A binder for this site on the hydrogenase maturation factor HypA, from an unclassified member of the candidate division Zixibacteria, faces a mixed chemical problem. It must cover a largely helical, nonpolar surface while accommodating the acidic side chains around it. The effects on binding described here, like the structures, were inferred by computation and were not measured.

Target sequence: MLTGGKMEPVMHELRVATEIMEIVRQEMIRRKLTGIKEVGVRLGALSGFDAEALAFSFEAAVVDTALDGARLKIEQVPVKGKCRSCGRDFEVNEFVFICPHCGSGEMDMTQGEELDITYLVEDKP

Starting minibinder, 78 residues: QKIIDAYEEEEAEEKLFMGLELIEVRRERSGKLSKSSVRRLKRIFDRYIRRLREKGYDPDFIERVSDRVDEIIEELLR

Predicted starting complex, target first:
Amino acid sequence: MLTGGKMEPVMHELRVATEIMEIVRQEMIRRKLTGIKEVGVRLGALSGFDAEALAFSFEAAVVDTALDGARLKIEQVPVKGKCRSCGRDFEVNEFVFICPHCGSGEMDMTQGEELDITYLVEDKP
Amino acid sequence: QKIIDAYEEEEAEEKLFMGLELIEVRRERSGKLSKSSVRRLKRIFDRYIRRLREKGYDPDFIERVSDRVDEIIEELLR
């Protein structure tokens, strides 16, 4: 179950969408691309960002820019850990960082914090 | 669980309206958006609202958010 804690994610999604736009814009200049159809992003569940909100924010933000029409394609990456006590891998749900196999709170997080641009698809005329 | 749902609705509303405000700031810097761009923005926001309904958000909340989007779209067309 998600905690009732409220992150400040609204400002961060808009800021991240703007940062993604800038990174892609610089790459377009470097590679002399004139349009982008799709931007691939890996988004970890612990990143603090909601994938639908980020994709929505990006799509709205690029209207009437050089990236007009570009969409994010987001791969959501679940939180996974490896228990230090029993050695088993498990998926962390609802931010409960306890091994479901042995009850230990000693774990190494193996994924879930990603925020990476992974590919671009050029929008060729 | 009701308290958690209320937080989620408030967060979704905040994300929507901050996105709309960013678009208004850009309009002021770049001049009036074309009708086709405004229509595309409306489709984008309507799609997001539909996703919120699919997630089970309260119909009164959905109506309030939709009304706010319509108000902003009218302002962008002015």

Each step mutated the reference, meaning the best binder up to that point, and was compared with it.

## Step 1: M18->D + R51->S

M18->D + R51->S gave a predicted gain and became the reference. In binder helix 1, M18 had rested against target M11, whereas D18 only grazed target L14. In helix 2, S51 replaced a salt bridge to target E52 with a hydrogen bond. The pose also shifted, and neither mutation could be credited separately.

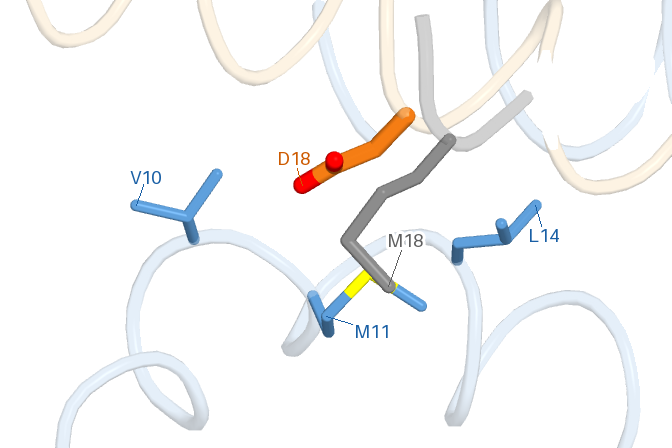
M18->D near target V10, M11 and L14, with the old side chain gray, the new one orange and target residues blue. These views use one predicted model apiece and draw its polar contacts as dashes; the description keeps to bonds found in a majority of the models.

## Step 2: K55->I

K55->I caused a large predicted loss and was discarded. Binder K55, in helix 2, had formed a salt bridge with target E52, and the variant could not be placed reliably. Isoleucine cannot pair with a carboxylate, so the lost charge probably mattered.

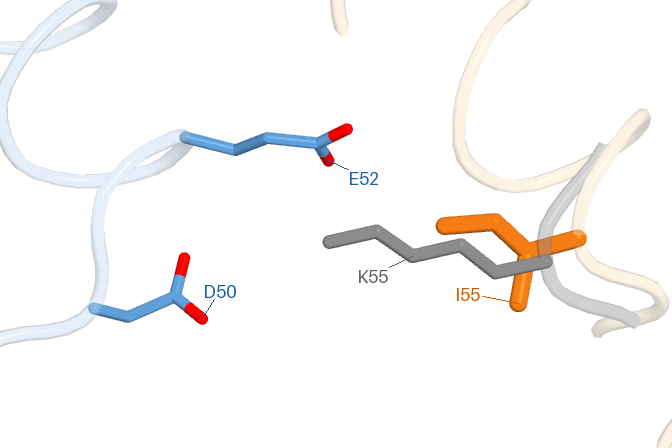
K55->I near target D50 and E52.

## Step 3: Y48->F

Predicted affinity fell sharply with Y48->F, and the reference stood. Binder Y48, in helix 2, had lain against target E52, A53 and F56. Removing only its hydroxyl left the binding mode uncertain. That polar group may suit the acidic edge of the site, although the contacts showed no hydrogen bond to explain this.

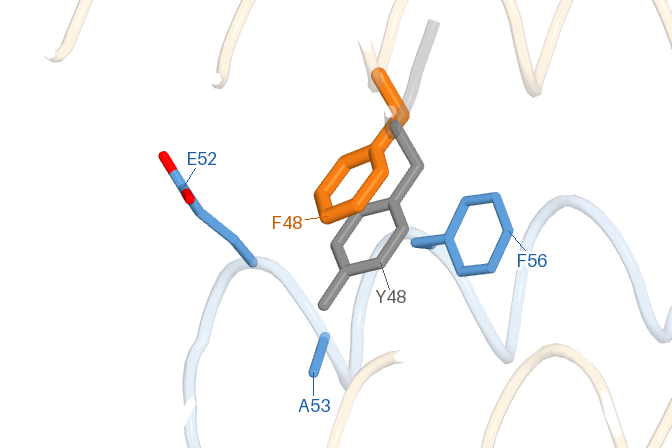
Y48->F near target E52, A53 and F56.

## Step 4: R26->F + I44->L

R26->F + I44->L was predicted to be very harmful and was dropped. Binder R26, in helix 1, had hydrogen-bonded to the backbone of target A61 and V63, which a phenylalanine side chain cannot do. Binder I44, in helix 2, had covered target F56, E59 and A60. No dependable pose emerged, and either mutation could have been responsible.

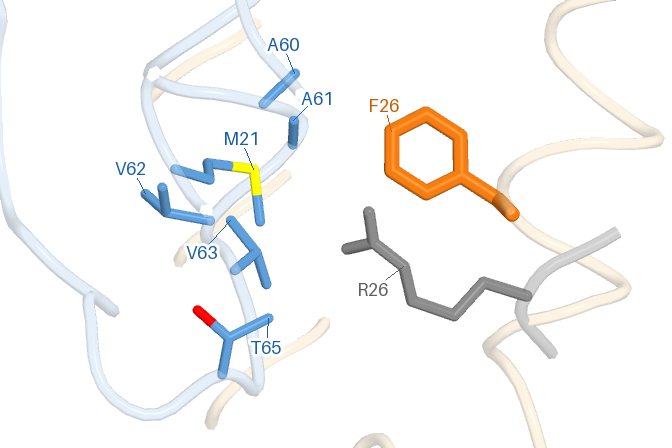
R26->F, with the variant overlaid on the earlier pose, near target A61, V63 and T65.

## Step 5: K15->T

K15->T produced a large predicted gain and was carried forward. Binder K15, in helix 1, had touched target A53 and formed a salt bridge with target E13. T15 gave up the bridge, kept A53 and added contact with target F56. A short, branched side chain apparently fitted this nonpolar patch better than a long, charged one.

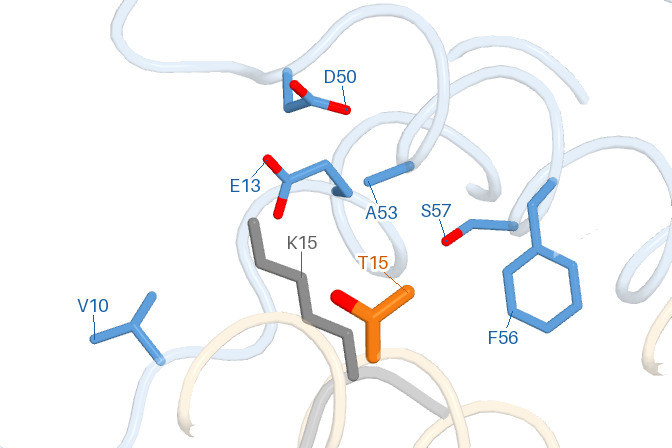
K15->T near target E13, A53 and F56.

## Step 6: E11->W + E14->A

The modelled interaction became weaker with E11->W + E14->A, so neither was kept. In binder helix 1, E11 had no lasting partner, while W11 reached target P9. A14 lost the faint contact that E14 had made with target V10. These peripheral changes did not clearly explain the decline.

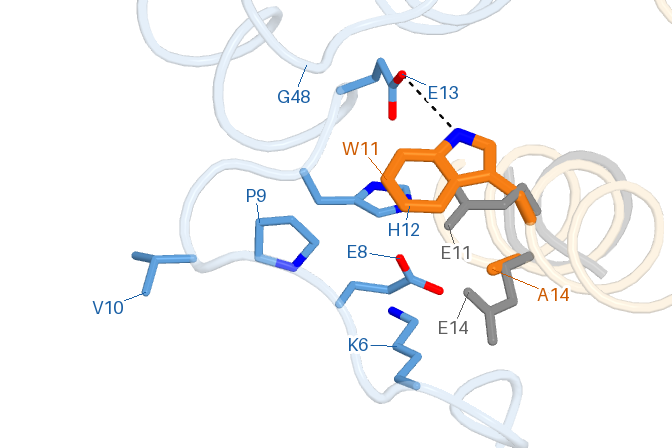
E11->W + E14->A near target K6, P9 and V10.

## Step 7: S37->D + Y48->K

With S37->D + Y48->K, predicted affinity decreased steeply, and the pair was rejected. Binder S37, in helix 2, had hydrogen-bonded to target D64, which an aspartate would tend to repel. K48 removed the ring beside target A53 and F56. Either could account for the poorly defined complex.

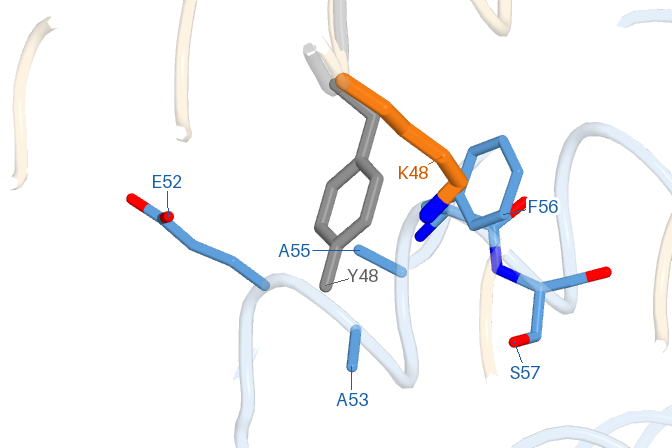
Y48->K, with the variant overlaid on the earlier pose, near target E52, A53 and F56.

## Step 8: L16->N + L41->F

A large predicted loss followed L16->N + L41->F, leaving the reference in place. Binder L16, in helix 1, had contacted target F56, and L41, in helix 2, had met target A60 and V63. The variant had no trustworthy placement. Added polarity at position 16 or added bulk at 41 may have disrupted this hydrophobic surface.

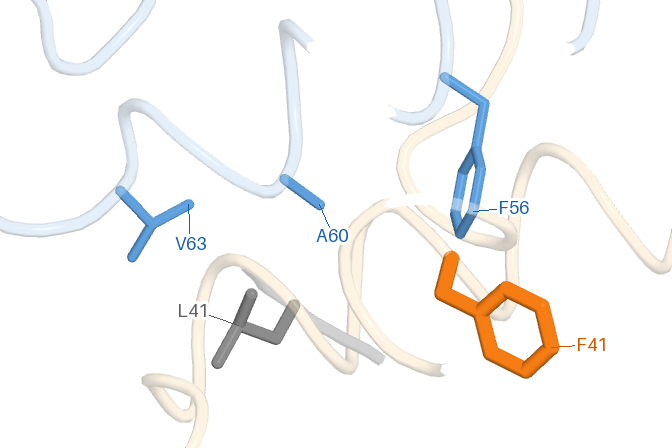
L41->F, with the variant overlaid on the earlier pose, near target F56, A60 and V63.

## Step 9: R26->L + R40->V

R26->L + R40->V greatly weakened the modelled interaction and was set aside. Binder R26 had hydrogen-bonded to the backbone of target A61, and R40, in helix 2, had formed salt bridges with target D64 and D68. Aliphatic side chains can supply neither interaction, which plausibly explains the unsettled pose.

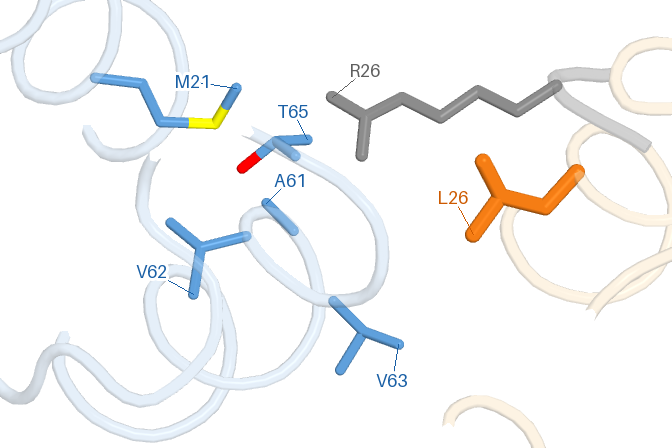
R26->L, with the variant overlaid on the earlier pose, near target A61, V63 and T65.

## Step 10: I44->S

I44->S was predicted to be harmless but no better, and was not adopted. Serine lost contact with target F56 and A60, but still touched target E59 and hydrogen-bonded to it. Elsewhere, binder I23 and L33 replaced L41 against target V63, and binder S30 replaced S37 and R40 at target D64. This rearrangement may have offset the lost packing.

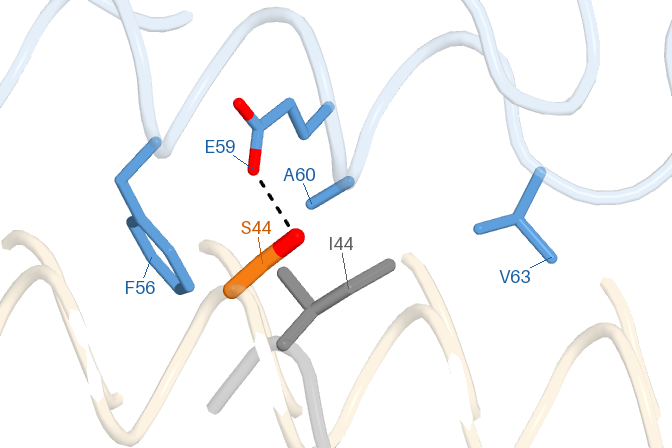
I44->S near target F56, E59 and A60.

## Step 11: D18->R + R40->L

Predicted affinity dropped far below the reference with D18->R + R40->L, which was discarded. Binder D18, by then resting against target M11, became longer and opposite in charge. L40 could not maintain the salt bridges to target D64 and D68. As in step 9, losing R40 coincided with an uncertain pose, but its effect was not isolated.

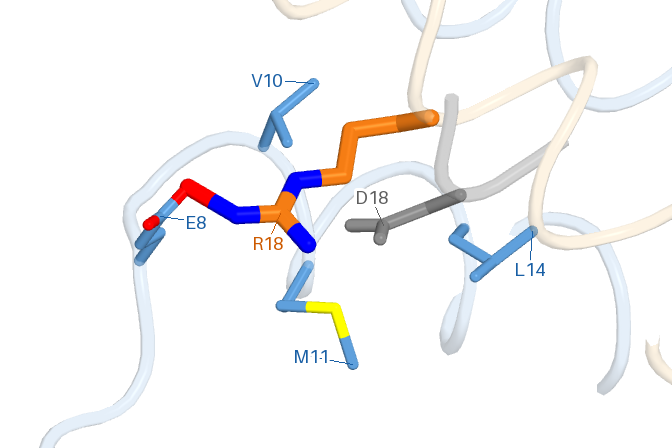
D18->R near target V10, M11 and L14.

## Step 12: L16->F

L16->F was predicted to be strongly harmful and was not retained. Binder L16 had sat against target F56, and with a ring in its place no reliable complex was found. Together with step 8, this suggested a need for leucine's size and shape as well as its hydrophobicity.

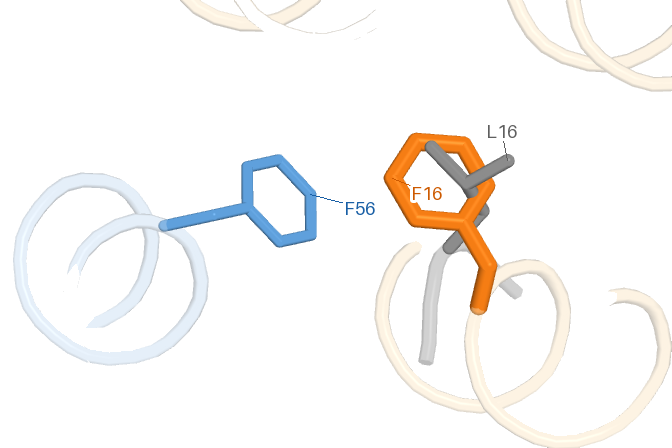
L16->F, with the variant overlaid on the earlier pose, near target F56.

## Step 13: F45->W + Y48->W

F45->W + Y48->W brought a large predicted loss, and the reference was unchanged. Both original rings in binder helix 2 had contacted target F56, with Y48 also reaching target E52 and A53. The variant's position was unresolved, perhaps because the larger indole rings crowded this region.

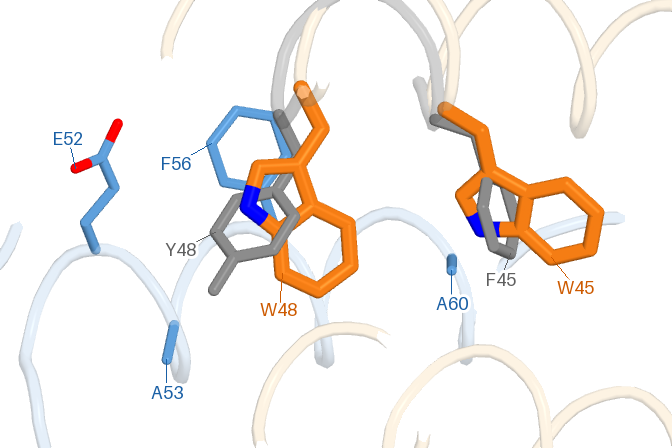
F45->W + Y48->W near target E52, A53, F56 and A60.

## Step 14: R26->Q + R47->G

The modelled interaction became much weaker with R26->Q + R47->G, and both were dropped. Binder Q26 preserved the hydrogen bond to the backbone of target A61. In helix 2, G47 lost the salt bridge to target E59, though it also removed a positive charge near target R71. The missing bridge and glycine's tendency to destabilize helices were plausible causes, but Q26 could not be excluded.

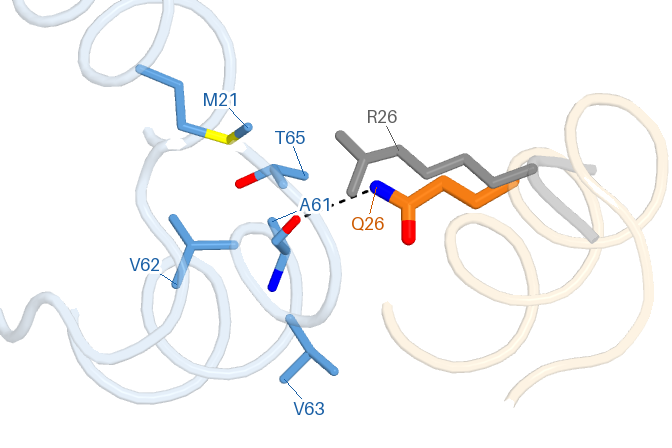
R26->Q near target A61, V63 and T65.

## Step 15: I44->V

I44->V left predicted affinity essentially unchanged, so isoleucine stayed. Binder V44 maintained the contacts with target F56, E59 and A60, while binder R47 came against target R71. As with serine, a smaller side chain was tolerated here.

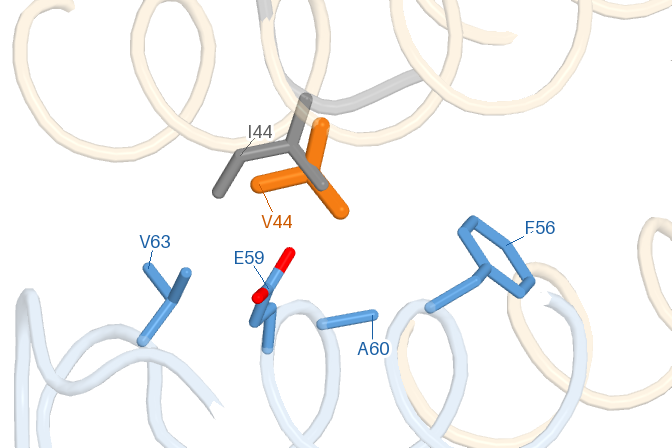
I44->V near target F56, E59 and A60.

## Step 16: L22->F

Predicted affinity rose with L22->F, which became the reference. Binder L22, in helix 1, had contacted target L14 and A61. F22 kept both and also reached target T18, suggesting that the broader ring filled available space between the target helices.

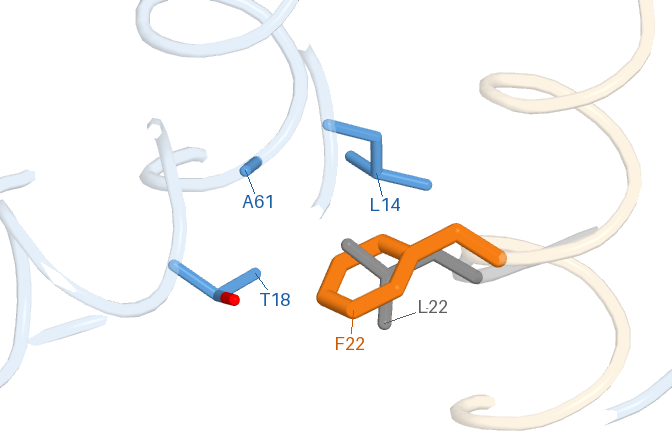
L22->F near target L14, T18 and A61.

## Step 17: E54->K + S66->T

E54->K + S66->T was predicted to be neutral and was not taken forward. Neither binder position, in helices 2 and 3 respectively, made sustained contact with the target before or after, consistent with the lack of effect.

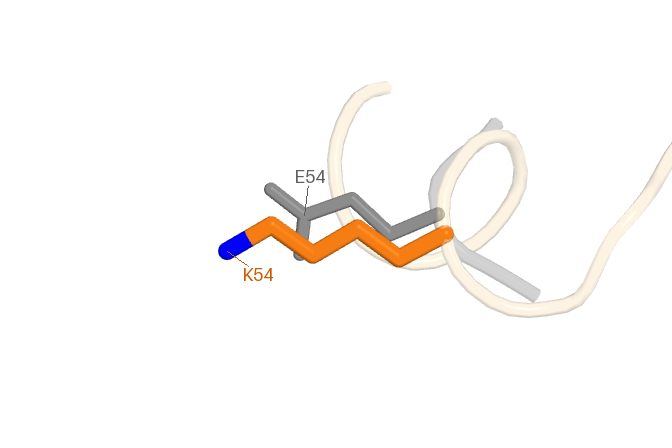
E54->K, with no target residue close enough to be drawn.

## Step 18: E11->A

E11->A made no appreciable difference to predicted affinity, and the reference was kept. Neither side chain at binder position 11 engaged the target steadily. The loss in step 6 therefore more likely arose from adding tryptophan or changing binder E14 than from removing this charge.

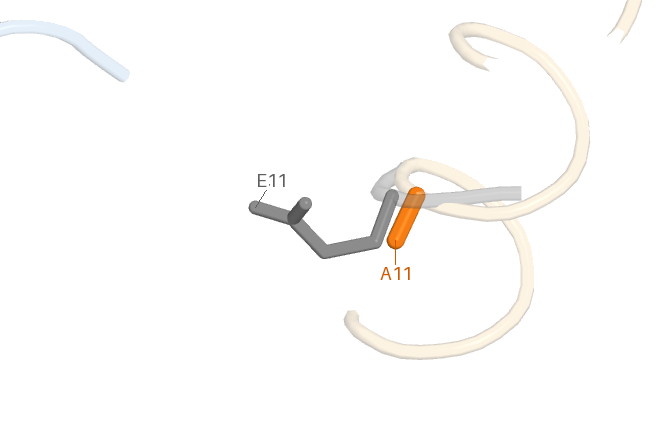
E11->A, with no target residue close enough to be drawn.

## Step 19: I44->T + Y48->A

I44->T + Y48->A led to a large predicted loss and was rejected. Both binder residues had bordered target F56, and the variant lacked a well-defined pose. Since serine and valine were tolerated at position 44, stripping the Y48 ring from target E52, A53 and F56 was the likelier cause.

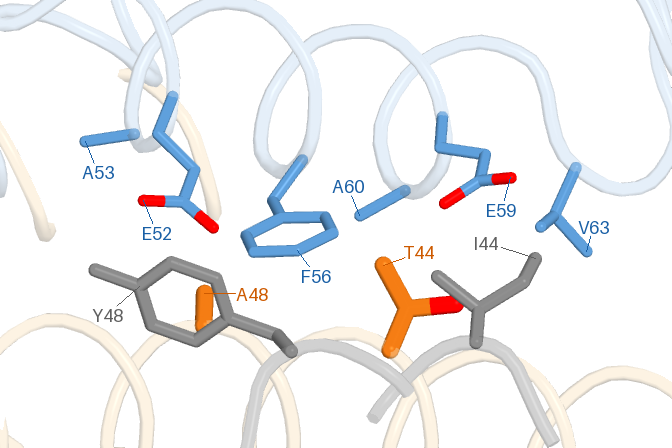
I44->T + Y48->A near target E52, A53, F56, E59 and A60.

## The resulting design

The best design, from step 16, carried K15->T + M18->D + L22->F + R51->S. It showed a large predicted gain over the start, with a confidently modelled interface.

Final sequence: QKIIDAYEEEEAEETLFDGLEFIEVRRERSGKLSKSSVRRLKRIFDRYIRSLREKGYDPDFIERVSDRVDEIIEELLR

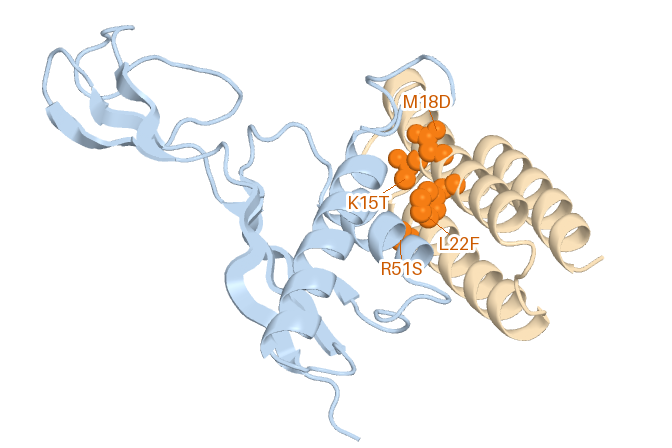
The final complex, with the target pale blue, the binder pale orange and side chains that differ from the start as orange spheres.

## What the target wants

The predictions favored closely fitted side chains around target F56: threonine at binder position 15, leucine at 16 and tyrosine at 48, alongside the retained F45. Binder position 22 benefited from an aromatic ring against target L14, T18 and A61. Binder L41 covered target A60 and V63, while position 44 accepted smaller residues without improvement.

Around this core, the favored design paired binder K55 with target E52, R47 with E59 and R40 with D68. Binder R26 hydrogen-bonded to the target backbone, and S37 to target D64. Of these polar residues, only K55 was tested alone. Binder D18 and S51 were supported only as a pair.

The predictions argued against replacing Y48, even with phenylalanine, putting a ring at position 16, or exchanging the basic rim residues for nonpolar ones. Mutations away from the interface offered no predicted benefit.